Engineer: What is the target, and where does the antibody sit on it?

Analyst: It is the bacterial ribosome-associated translation inhibitor RaiA. The site combines a largely hydrophobic patch between helices with neighbouring strands and loops that carry charged and aromatic side chains. All structures and binding effects here are computed, not measured.

Engineer: These are the starting sequences, numbered sequentially along each chain.

Target: MNIKITGKHLEISPEIKNFIEESLKHIEKFEHNVMDCEVIIELNGRRYKVEIDVDVKKHRFVSSDESYDLMTSIDKAIDKMKTQLKKFEEKKHDR

Antibody Fv: VH: EVQLVQSGAEVKKPGESLKISCKGSGYTPYHLTDGWVRQMPGKGLEWMGDIDILFSIATYSEKFKVQVTISADKSISTAYLQWSSLKASDTAMYYCARDAFHRKGGVDNGIAYWGQGTLVTVSS VL: DIVMTQTPLSLSVTPGQPASISCRSSQSLVDSDDEQEYHWYLQKPGQSPQLLIYKASNLFSGVPDRFSGSGSGTDFTLKISRVEAEDVGVYYCSQGGVSEITFGQGTKVEIK

The two are predicted to dock like this:
């Protein structure tokens, strides 16, 4: 899985990069067809918005979350993405 | 229970530098953001800024962003408030205060944990 | 910047009587997910501030249930059903959901 992390109004430190990459391993474990993953982190005032864009073959999935805590925003956006990917896999399986 | 212990009172002269600290201790299952609040003698509360201790990302009030530096050392759960050149108008009580965010479906609290305050006196 | 305006600025209360403090924000403080970042604090004489109520109406742990909060939009109220001697101090409202945290001017509560 190719991971691109972009910061808007903040620099992406190694600590941020490592946390995101470790957290995204749960997505790879869940859906092994994930080819590209883009993570955008935006700091506006005191709020962190995290958007995750995942490509699986010809399907694109987007999730986001926003809070006053960067770790929380990352975790919630990832959980939303996992839910979408789980529903996509269940549809394929039920056919 | 989370406890915040601040460094002791300071008596300084204008133009001197100062760094005060806030050390967190006690159990918390959640990441905390450390904030700094000023209270001038006989006045109300003013938010100065805060820092994400884990990632060392500081945000500042517009009023204070060029006056102070906020930093952290996550290895000892400590945040810092720092002046390069104190002014007499910096005389105040300074509180550290930490939010508690409950990850994954918890309840976000306001500023739930407050230090005891650090009195800074700047006089000729 | 959002301005938080408290009314009254001073309140003298007979013990056992109710008290009410109003807080008005200059703008609506609704977060993107319908969360309200209004909070109430008490600073007792010689002490650090303490959280009483978070998100307009939630009582913080250990706070007596004679305290309650209500409101939405721009108008918020803290009520004390029966004021006790230990309730004296300065009450602050705040907003914490926008680019900066701002506090009201404070309301000093005294026993008559």
């Amino acid at each position: 899985m190719n991971i691109k992390i972009t910061g808007k109004h903040l620099e992406i430190s190694p600590e941020i990069k490592n946390f995101i990459e470790e957290s995204l391993k749960h997505i790879e474990k869940f859906e092994h067809n994930v080819m590209d993953c883009e993570v955008i982190i935006e700091l506006n005032g005191r709020r962190y918005k995290v958007e995750i864009d995942v490509d699986v073959k010809k399907h694109r999935f987007v999730s986001s979350d926003e809070s006053y805590d960067l770790m929380t925003s990352i975790d919630k956006a990832i959980d939303k993405m996992k839910t979408q990917l789980k529903k996509f896999e269940e549809k394929k399986h039920d056919r | 229970e989370v406890q915040l212990v601040q460094s002791g009172a300071e008596v300084k002269k204008p133009g001197e530098s100062l760094k005060i600290s806030c050390k967190g201790s006690g159990y918390t299952p959640y990441h905390l953001t450390d904030g700094w609040v000023r209270q001038m003698p006989g006045k109300g509360l003013e938010w100065m800024g805060d820092i994400d201790i884990l990632f060392s990302i500081a945000t500042y009030s517009e009023k204070f962003k060029v006056q102070v530096t906020i930093s952290a050392d996550k290895s000892i759960s400590t945040a810092y408030l720092q002046w390069s050149s104190l002014k007499a108008s910096d005389t105040a009580m300074y509180y550290c205060a930490r939010d508690a965010f409950h990850r994954k479906g918890g309840v976000d609290n306001g500023i739930a944990y407050w230090g005891q305050g650090t009195l800074v006196t700047v006089s000729s | 910047d959002i301005v938080m305006t408290q009314t009254p600025l001073s309140l003298s209360v007979t013990p056992g009587q109710p008290a009410s403090i109003s807080c008005r924000s200059s703008q609506s403080l609704v977060d993107s997910d319908d969360e309200q970042e209004y909070h109430w604090y008490l600073q007792k004489p010689g002490q650090s501030p303490q959280l009483l109520i978070y998100k307009a109406s939630n009582l913080f742990s250990g706070v007596p249930d004679r305290f309650s909060g209500s409101g939405s939009g721009t108008d918020f109220t803290l009520k004390i059903s029966r004021v006790e001697a230990e309730d004296v101090g300065v009450y602050y409202c705040s907003q914490g959901g926008v680019s900066e945290i701002t506090f009201g001017q404070g309301t000093k509560v005294e026993i008559k």

Could heavy-chain H31A, D50P and D99Y together weaken the interaction?

Analyst: Yes, the prediction is far weaker binding, so the starting design remains the running best. Heavy-chain Asp50 originally forms a salt bridge with target Arg46, while His31 grazes target Asp69 and Asp99 has no stable contact. The variant cannot be placed reliably. Replacing a paired charge with a rigid proline may hurt, but no mutation is isolated.

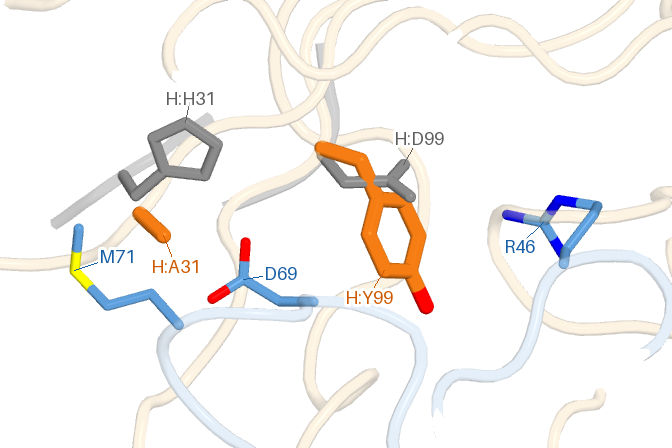
Heavy-chain H31A and D99Y are overlaid on the earlier pose near target Arg46, Asp69 and Met71, with old side chains gray, new ones orange and target residues blue. In every panel, a dashed line is a polar contact in that particular model; the description keeps to bonds found in a majority of the models.

Engineer: Label heavy-chain F55Y, T59K and F101M as a gain, a loss or neutral.

Analyst: A large predicted loss, again without a reliable pose. Beforehand, Phe55 nestles among target Glu15, Ile16, Phe19, Leu70 and Met71, Thr59 meets target Leu43, and Phe101 lies against target Tyr68 and Asp69. A hydroxyl or a charge may be costly beside those hydrophobic groups, though blame cannot be divided.

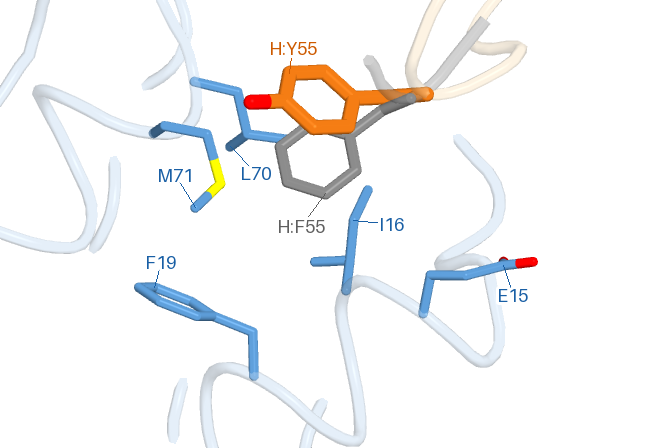
Heavy-chain F55Y is shown with target Glu15, Ile16, Phe19, Leu70 and Met71.

Engineer: With heavy-chain V107D, would the binder hold on more firmly?

Analyst: Yes, more firmly in the model, and this becomes the running best. Valine has no stable contact, and aspartate only brushes target Tyr68, so the benefit looks indirect. Heavy-chain Gly106 gains a backbone-to-backbone hydrogen bond with target Tyr68, Asp108 a salt bridge with target Arg46, and Tyr30 contact with target Met71, while Phe101 leaves target Asp69. Aspartate may favor a better-fitting shape of the CDR-H3 loop.

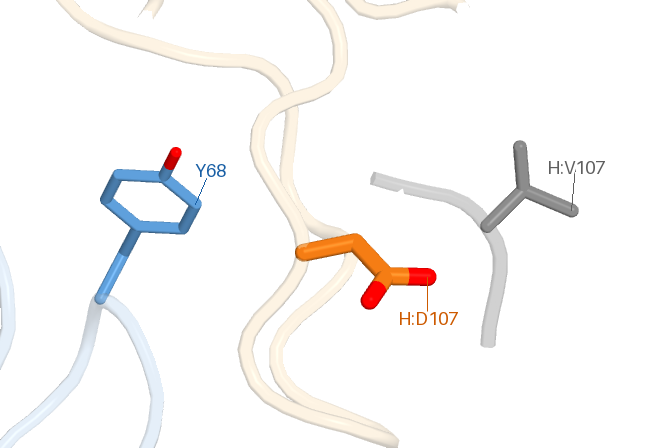
Heavy-chain V107D is shown by target Tyr68, with the old binder overlaid on the new pose.

Engineer: Does light-chain V98Q push affinity up or down?

Analyst: Neither direction, by prediction, so valine stays. Both residues rest against target Arg47 and hydrogen-bond to target Arg46 backbone to backbone, which needs no particular side chain. Heavy-chain Tyr30 loses contact with target Met71 at no evident cost.

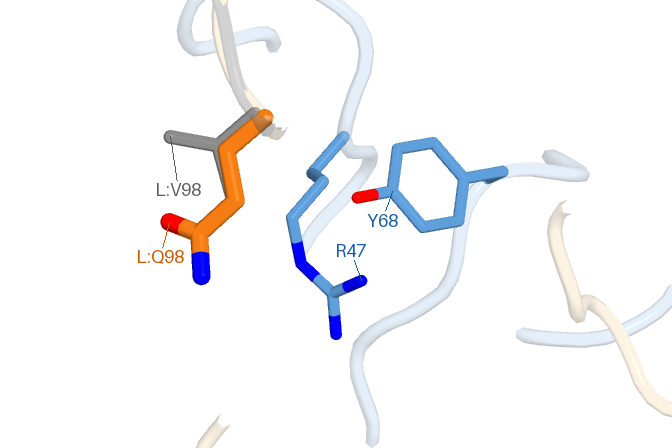
Light-chain V98Q is shown with target Arg47 and Tyr68.

Engineer: Does light-chain G96T improve or worsen binding?

Analyst: Neither; it is modelled as neutral and is not kept. Glycine's backbone hydrogen bonds to target Arg46 and Tyr68 fade to glancing contacts, and light-chain Glu37 lets go of that tyrosine. Light-chain Glu35 may compensate by meeting target Arg47 and making a backbone hydrogen bond to target Tyr68.

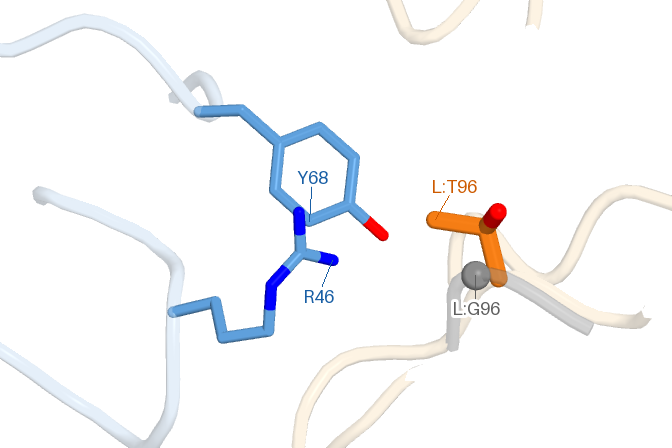
Light-chain G96T is shown with target Arg46 and Tyr68.

Engineer: Could heavy-chain L54F with light-chain S99K weaken the interaction?

Analyst: Unlikely; the pair is predicted to strengthen it, and both join the running best. Heavy-chain position 54 still touches target Met71, and light-chain position 99 still skims target Gly45 and Arg46. An aromatic ring offers methionine's sulfur a broad, polarizable face, which may help, but either mutation could be responsible.

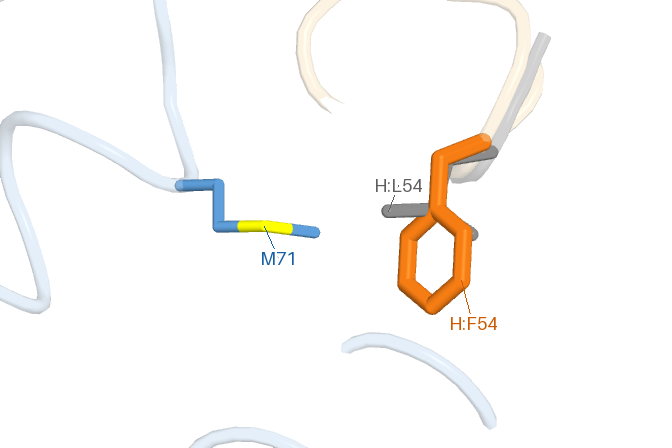
Heavy-chain L54F is shown with target Met71.

Engineer: Is heavy-chain H102K with G105T and I111M a gain, a loss or neutral?

Analyst: A predicted gain, and all three are carried forward. Positions 102 and 111 have no lasting target contact before or after, and 105 keeps its backbone hydrogen bond to target Lys76. The difference appears at heavy-chain Arg103, which gains packing against target Met71 and a backbone hydrogen bond to target Thr72, and recovers the starting design's salt bridge with target Asp75. Together, the mutations may position that arginine better.

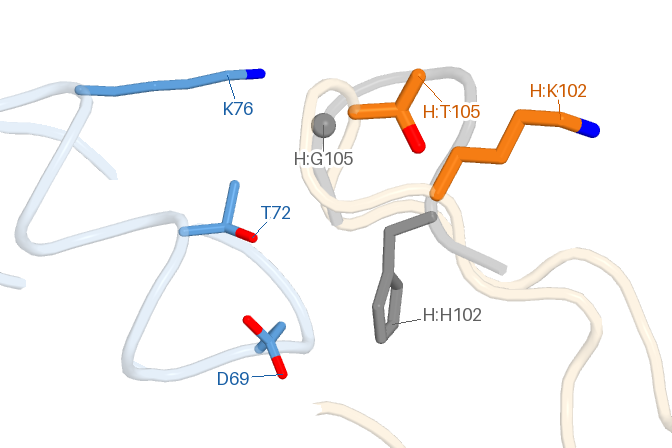
Heavy-chain G105T and H102K are shown with target Asp69, Thr72 and Lys76.

Engineer: Would heavy-chain K104E give a firmer hold?

Analyst: No, the expected hold is about the same, so lysine stays. It has no stable contact in the running best, whereas glutamate hydrogen-bonds through its backbone to target Lys76. That extra bond brings no clear benefit.

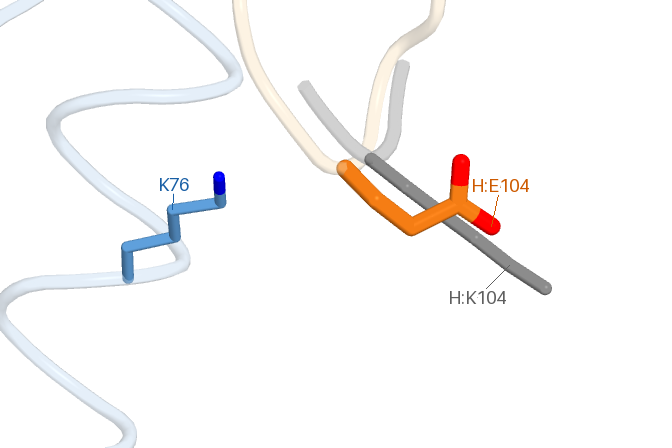
Heavy-chain K104E is shown with target Lys76.

Engineer: Which way do heavy-chain F54Q and light-chain I101Q move affinity?

Analyst: Down, in the prediction, so neither is kept. Heavy-chain position 54 still meets target Met71, and light-chain position 101 still meets target Arg46, so the contacts alone do not explain it. Polar glutamine may be a poorer packing partner at either place.

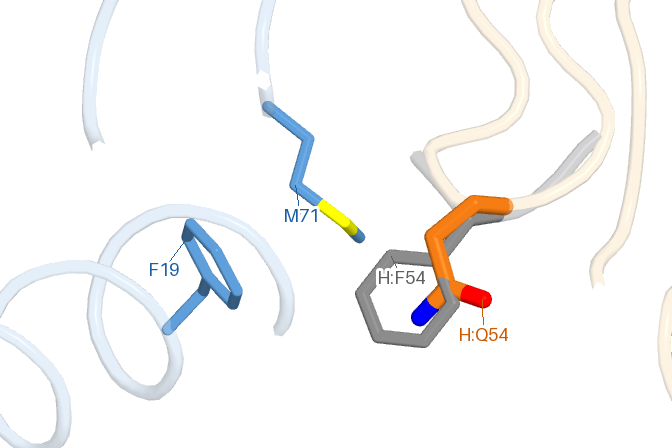
Heavy-chain F54Q is shown with target Phe19 and Met71.

Engineer: Can you tell me whether heavy-chain G106L improves or worsens binding?

Analyst: It worsens predicted binding. Glycine's backbone pairing with target Tyr68 gives way to a backbone hydrogen bond to target Arg47 and contact with target Ser67. Heavy-chain Lys104 now touches target Thr72, but its neighbours Arg103 and Thr105 lose their backbone bonds to target Thr72 and Lys76. The loop probably needs glycine's small size or flexibility here, and glycine stays.

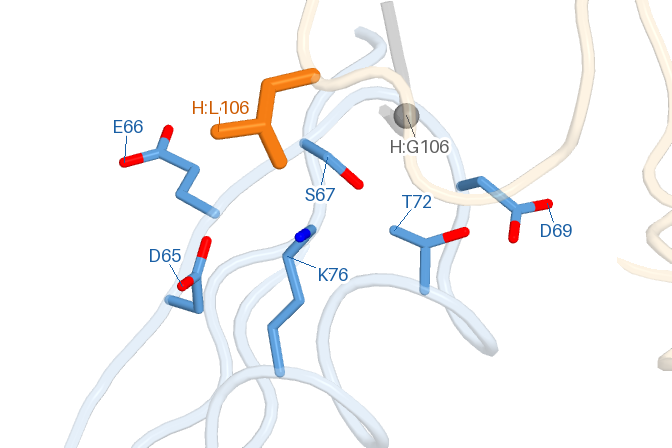
Heavy-chain G106L is shown with target Asp65, Glu66, Ser67, Asp69, Thr72 and Lys76.

Engineer: Could heavy-chain F55I weaken the interaction?

Analyst: Yes, it is expected to, and it is dropped. Isoleucine retains target Ile16 and Leu70 but loses the ring's contacts with Glu15, Phe19 and Met71. Heavy-chain Arg103 gains packing and a salt bridge with target Asp69, without making up the difference. Being hydrophobic seems insufficient, since the smaller, branched side chain does not span this patch.

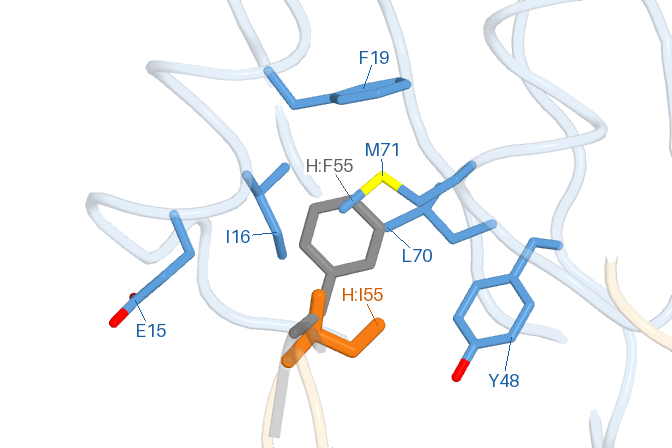
Heavy-chain F55I is shown with target Glu15, Ile16, Phe19, Tyr48, Leu70 and Met71.

Engineer: Label heavy-chain N109D as a gain, a loss or neutral.

Analyst: Neutral, as computed, so asparagine stays. Neither residue engages the target consistently. Heavy-chain Arg103 loses its salt bridge with target Asp75, which suggests that this bridge alone is not decisive.

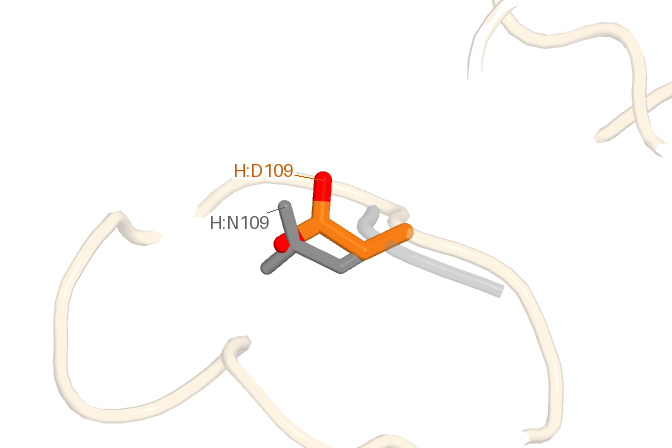
Heavy-chain N109D is shown with no target residue near enough to draw.

Engineer: With heavy-chain F54L and F55Y plus light-chain V98I, would the binder hold more firmly?

Analyst: No, far less firmly in the model, so the running best stands. Leu54 only grazes target Met71, where phenylalanine packs, and Tyr55 loses target Phe19 while keeping its other partners. Light-chain Ile98 preserves valine's contacts. Suspicion therefore falls on the heavy-chain pair, perhaps through lost surface and a poorly accommodated hydroxyl, though neither is isolated.

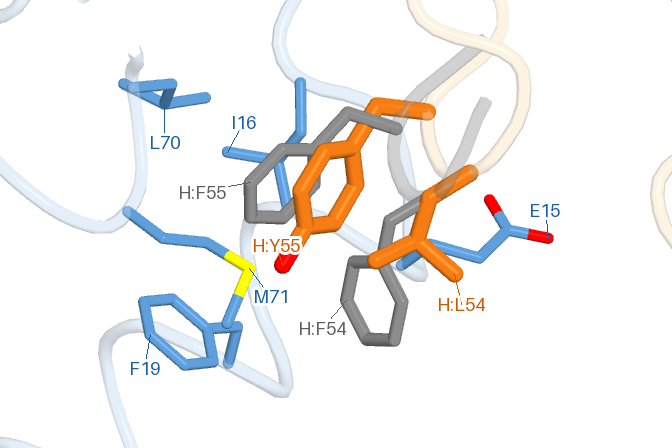
Heavy-chain F55Y and F54L are shown with target Glu15, Ile16, Phe19, Leu70 and Met71.

Engineer: On the present running best, does light-chain V98Q push affinity up or down?

Analyst: Again neither way, by prediction, and it is not adopted. Glutamine keeps valine's backbone bond with target Arg46 and its contact with target Arg47.

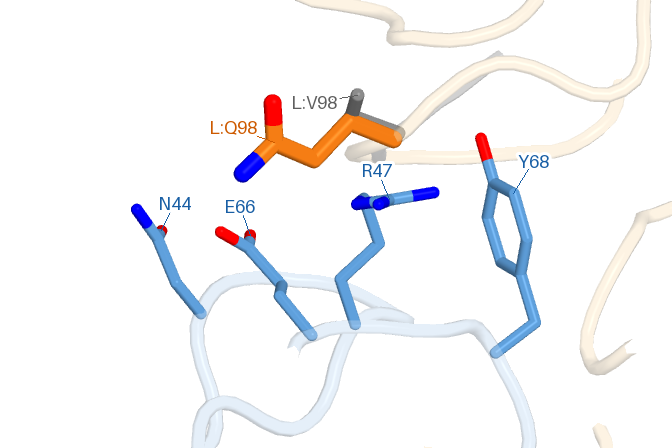
Light-chain V98Q is shown with target Asn44, Arg47, Glu66 and Tyr68.

Engineer: Does heavy-chain F101L improve or worsen binding?

Analyst: Neither; it looks neutral in the model, and phenylalanine stays. Although Phe101 touches the target in the starting design, neither residue does so steadily now, so removing the ring probably sacrifices little.

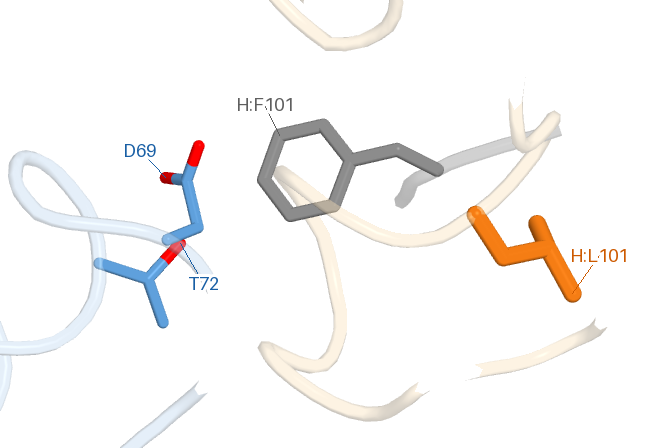
Heavy-chain F101L is shown with target Asp69 and Thr72.

Engineer: Could light-chain E37I and I101R weaken the interaction?

Analyst: Unlikely; predicted binding stays similar, and the running best is unchanged. Ile37 merely brushes target Tyr68, giving up glutamate's hydrogen bond and packing. Arg101 lies against target Arg46 as isoleucine does, but brings like charges together. Both look unfavorable, and renewed contact between heavy-chain Tyr30 and target Met71 is only a possible offset.

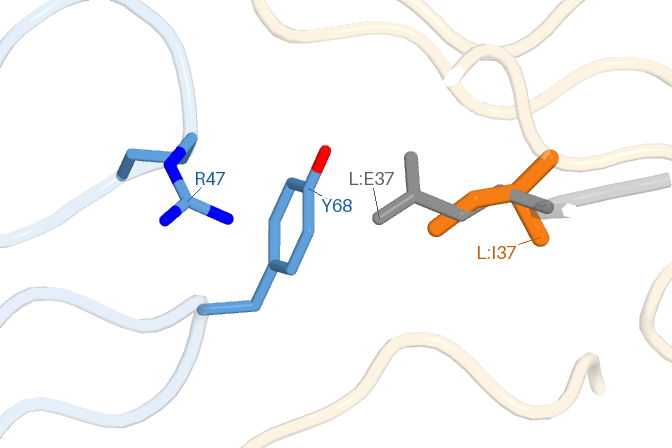
Light-chain E37I is shown with target Arg47 and Tyr68.

Engineer: Is light-chain V98I alone a gain, a loss or neutral?

Analyst: Neutral by prediction, so it is not kept. Isoleucine retains the contacts with target Arg46 and Arg47 and adds one with target Asn44. This supports attributing the earlier large loss to the accompanying heavy-chain F54L and F55Y pair.

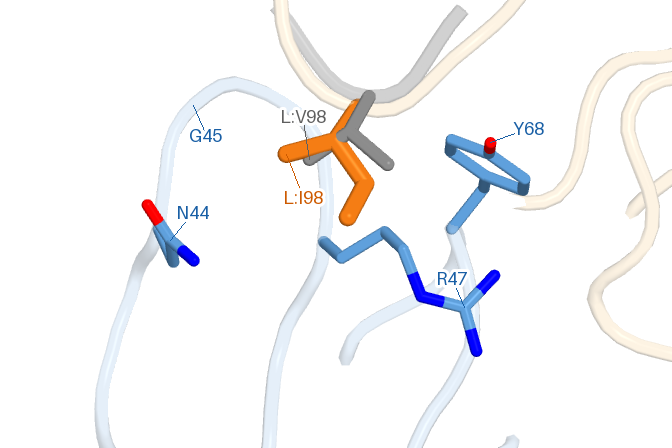
Light-chain V98I is shown with target Asn44, Gly45, Arg47 and Tyr68.

Engineer: Which design is best overall?

Analyst: The one with heavy-chain L54F, H102K, G105T, V107D and I111M, plus light-chain S99K. It is predicted to bind far better than the start, with a confidently modelled interface.

Its sequence is: VH: EVQLVQSGAEVKKPGESLKISCKGSGYTPYHLTDGWVRQMPGKGLEWMGDIDIFFSIATYSEKFKVQVTISADKSISTAYLQWSSLKASDTAMYYCARDAFKRKTGDDNGMAYWGQGTLVTVSS VL: DIVMTQTPLSLSVTPGQPASISCRSSQSLVDSDDEQEYHWYLQKPGQSPQLLIYKASNLFSGVPDRFSGSGSGTDFTLKISRVEAEDVGVYYCSQGGVKEITFGQGTKVEIK

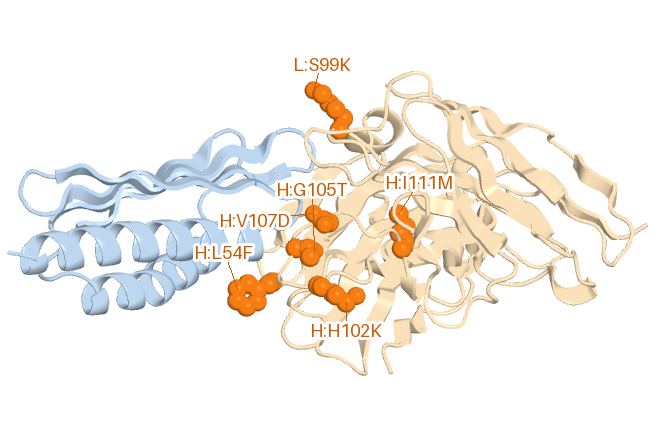
The whole final complex shows the target in pale blue and the binder in pale orange, with side chains that differ from the start as orange spheres.

Engineer: What does this target want from a binder?

Analyst: The predictions favor phenylalanine at heavy-chain 55, spanning the patch around target Ile16, Phe19, Leu70 and Met71. They also lean toward phenylalanine at heavy-chain 54, although that position never changes alone.

Around target Arg46, the favored design supplies acidic partners, heavy-chain Asp50 and Asp108, with packing from heavy-chain Trp47 and light-chain Ile101 and backbone hydrogen bonds from light-chain 96 to 98. In the heavy-chain CDR-H3 loop, the predictions favor Gly106 for backbone pairing with target Tyr68, Asp107 apparently for loop shape, and Arg103 placed against target Met71, Thr72 and Asp75. Light-chain 98 and heavy-chain 104 and 109 tolerate the substitutions tried.

They argue against isoleucine at heavy-chain 55 and leucine at heavy-chain 106. Less certainly, because the evidence comes from combined mutations, they disfavor tyrosine at heavy-chain 55, glutamine or leucine at 54, and proline at 50.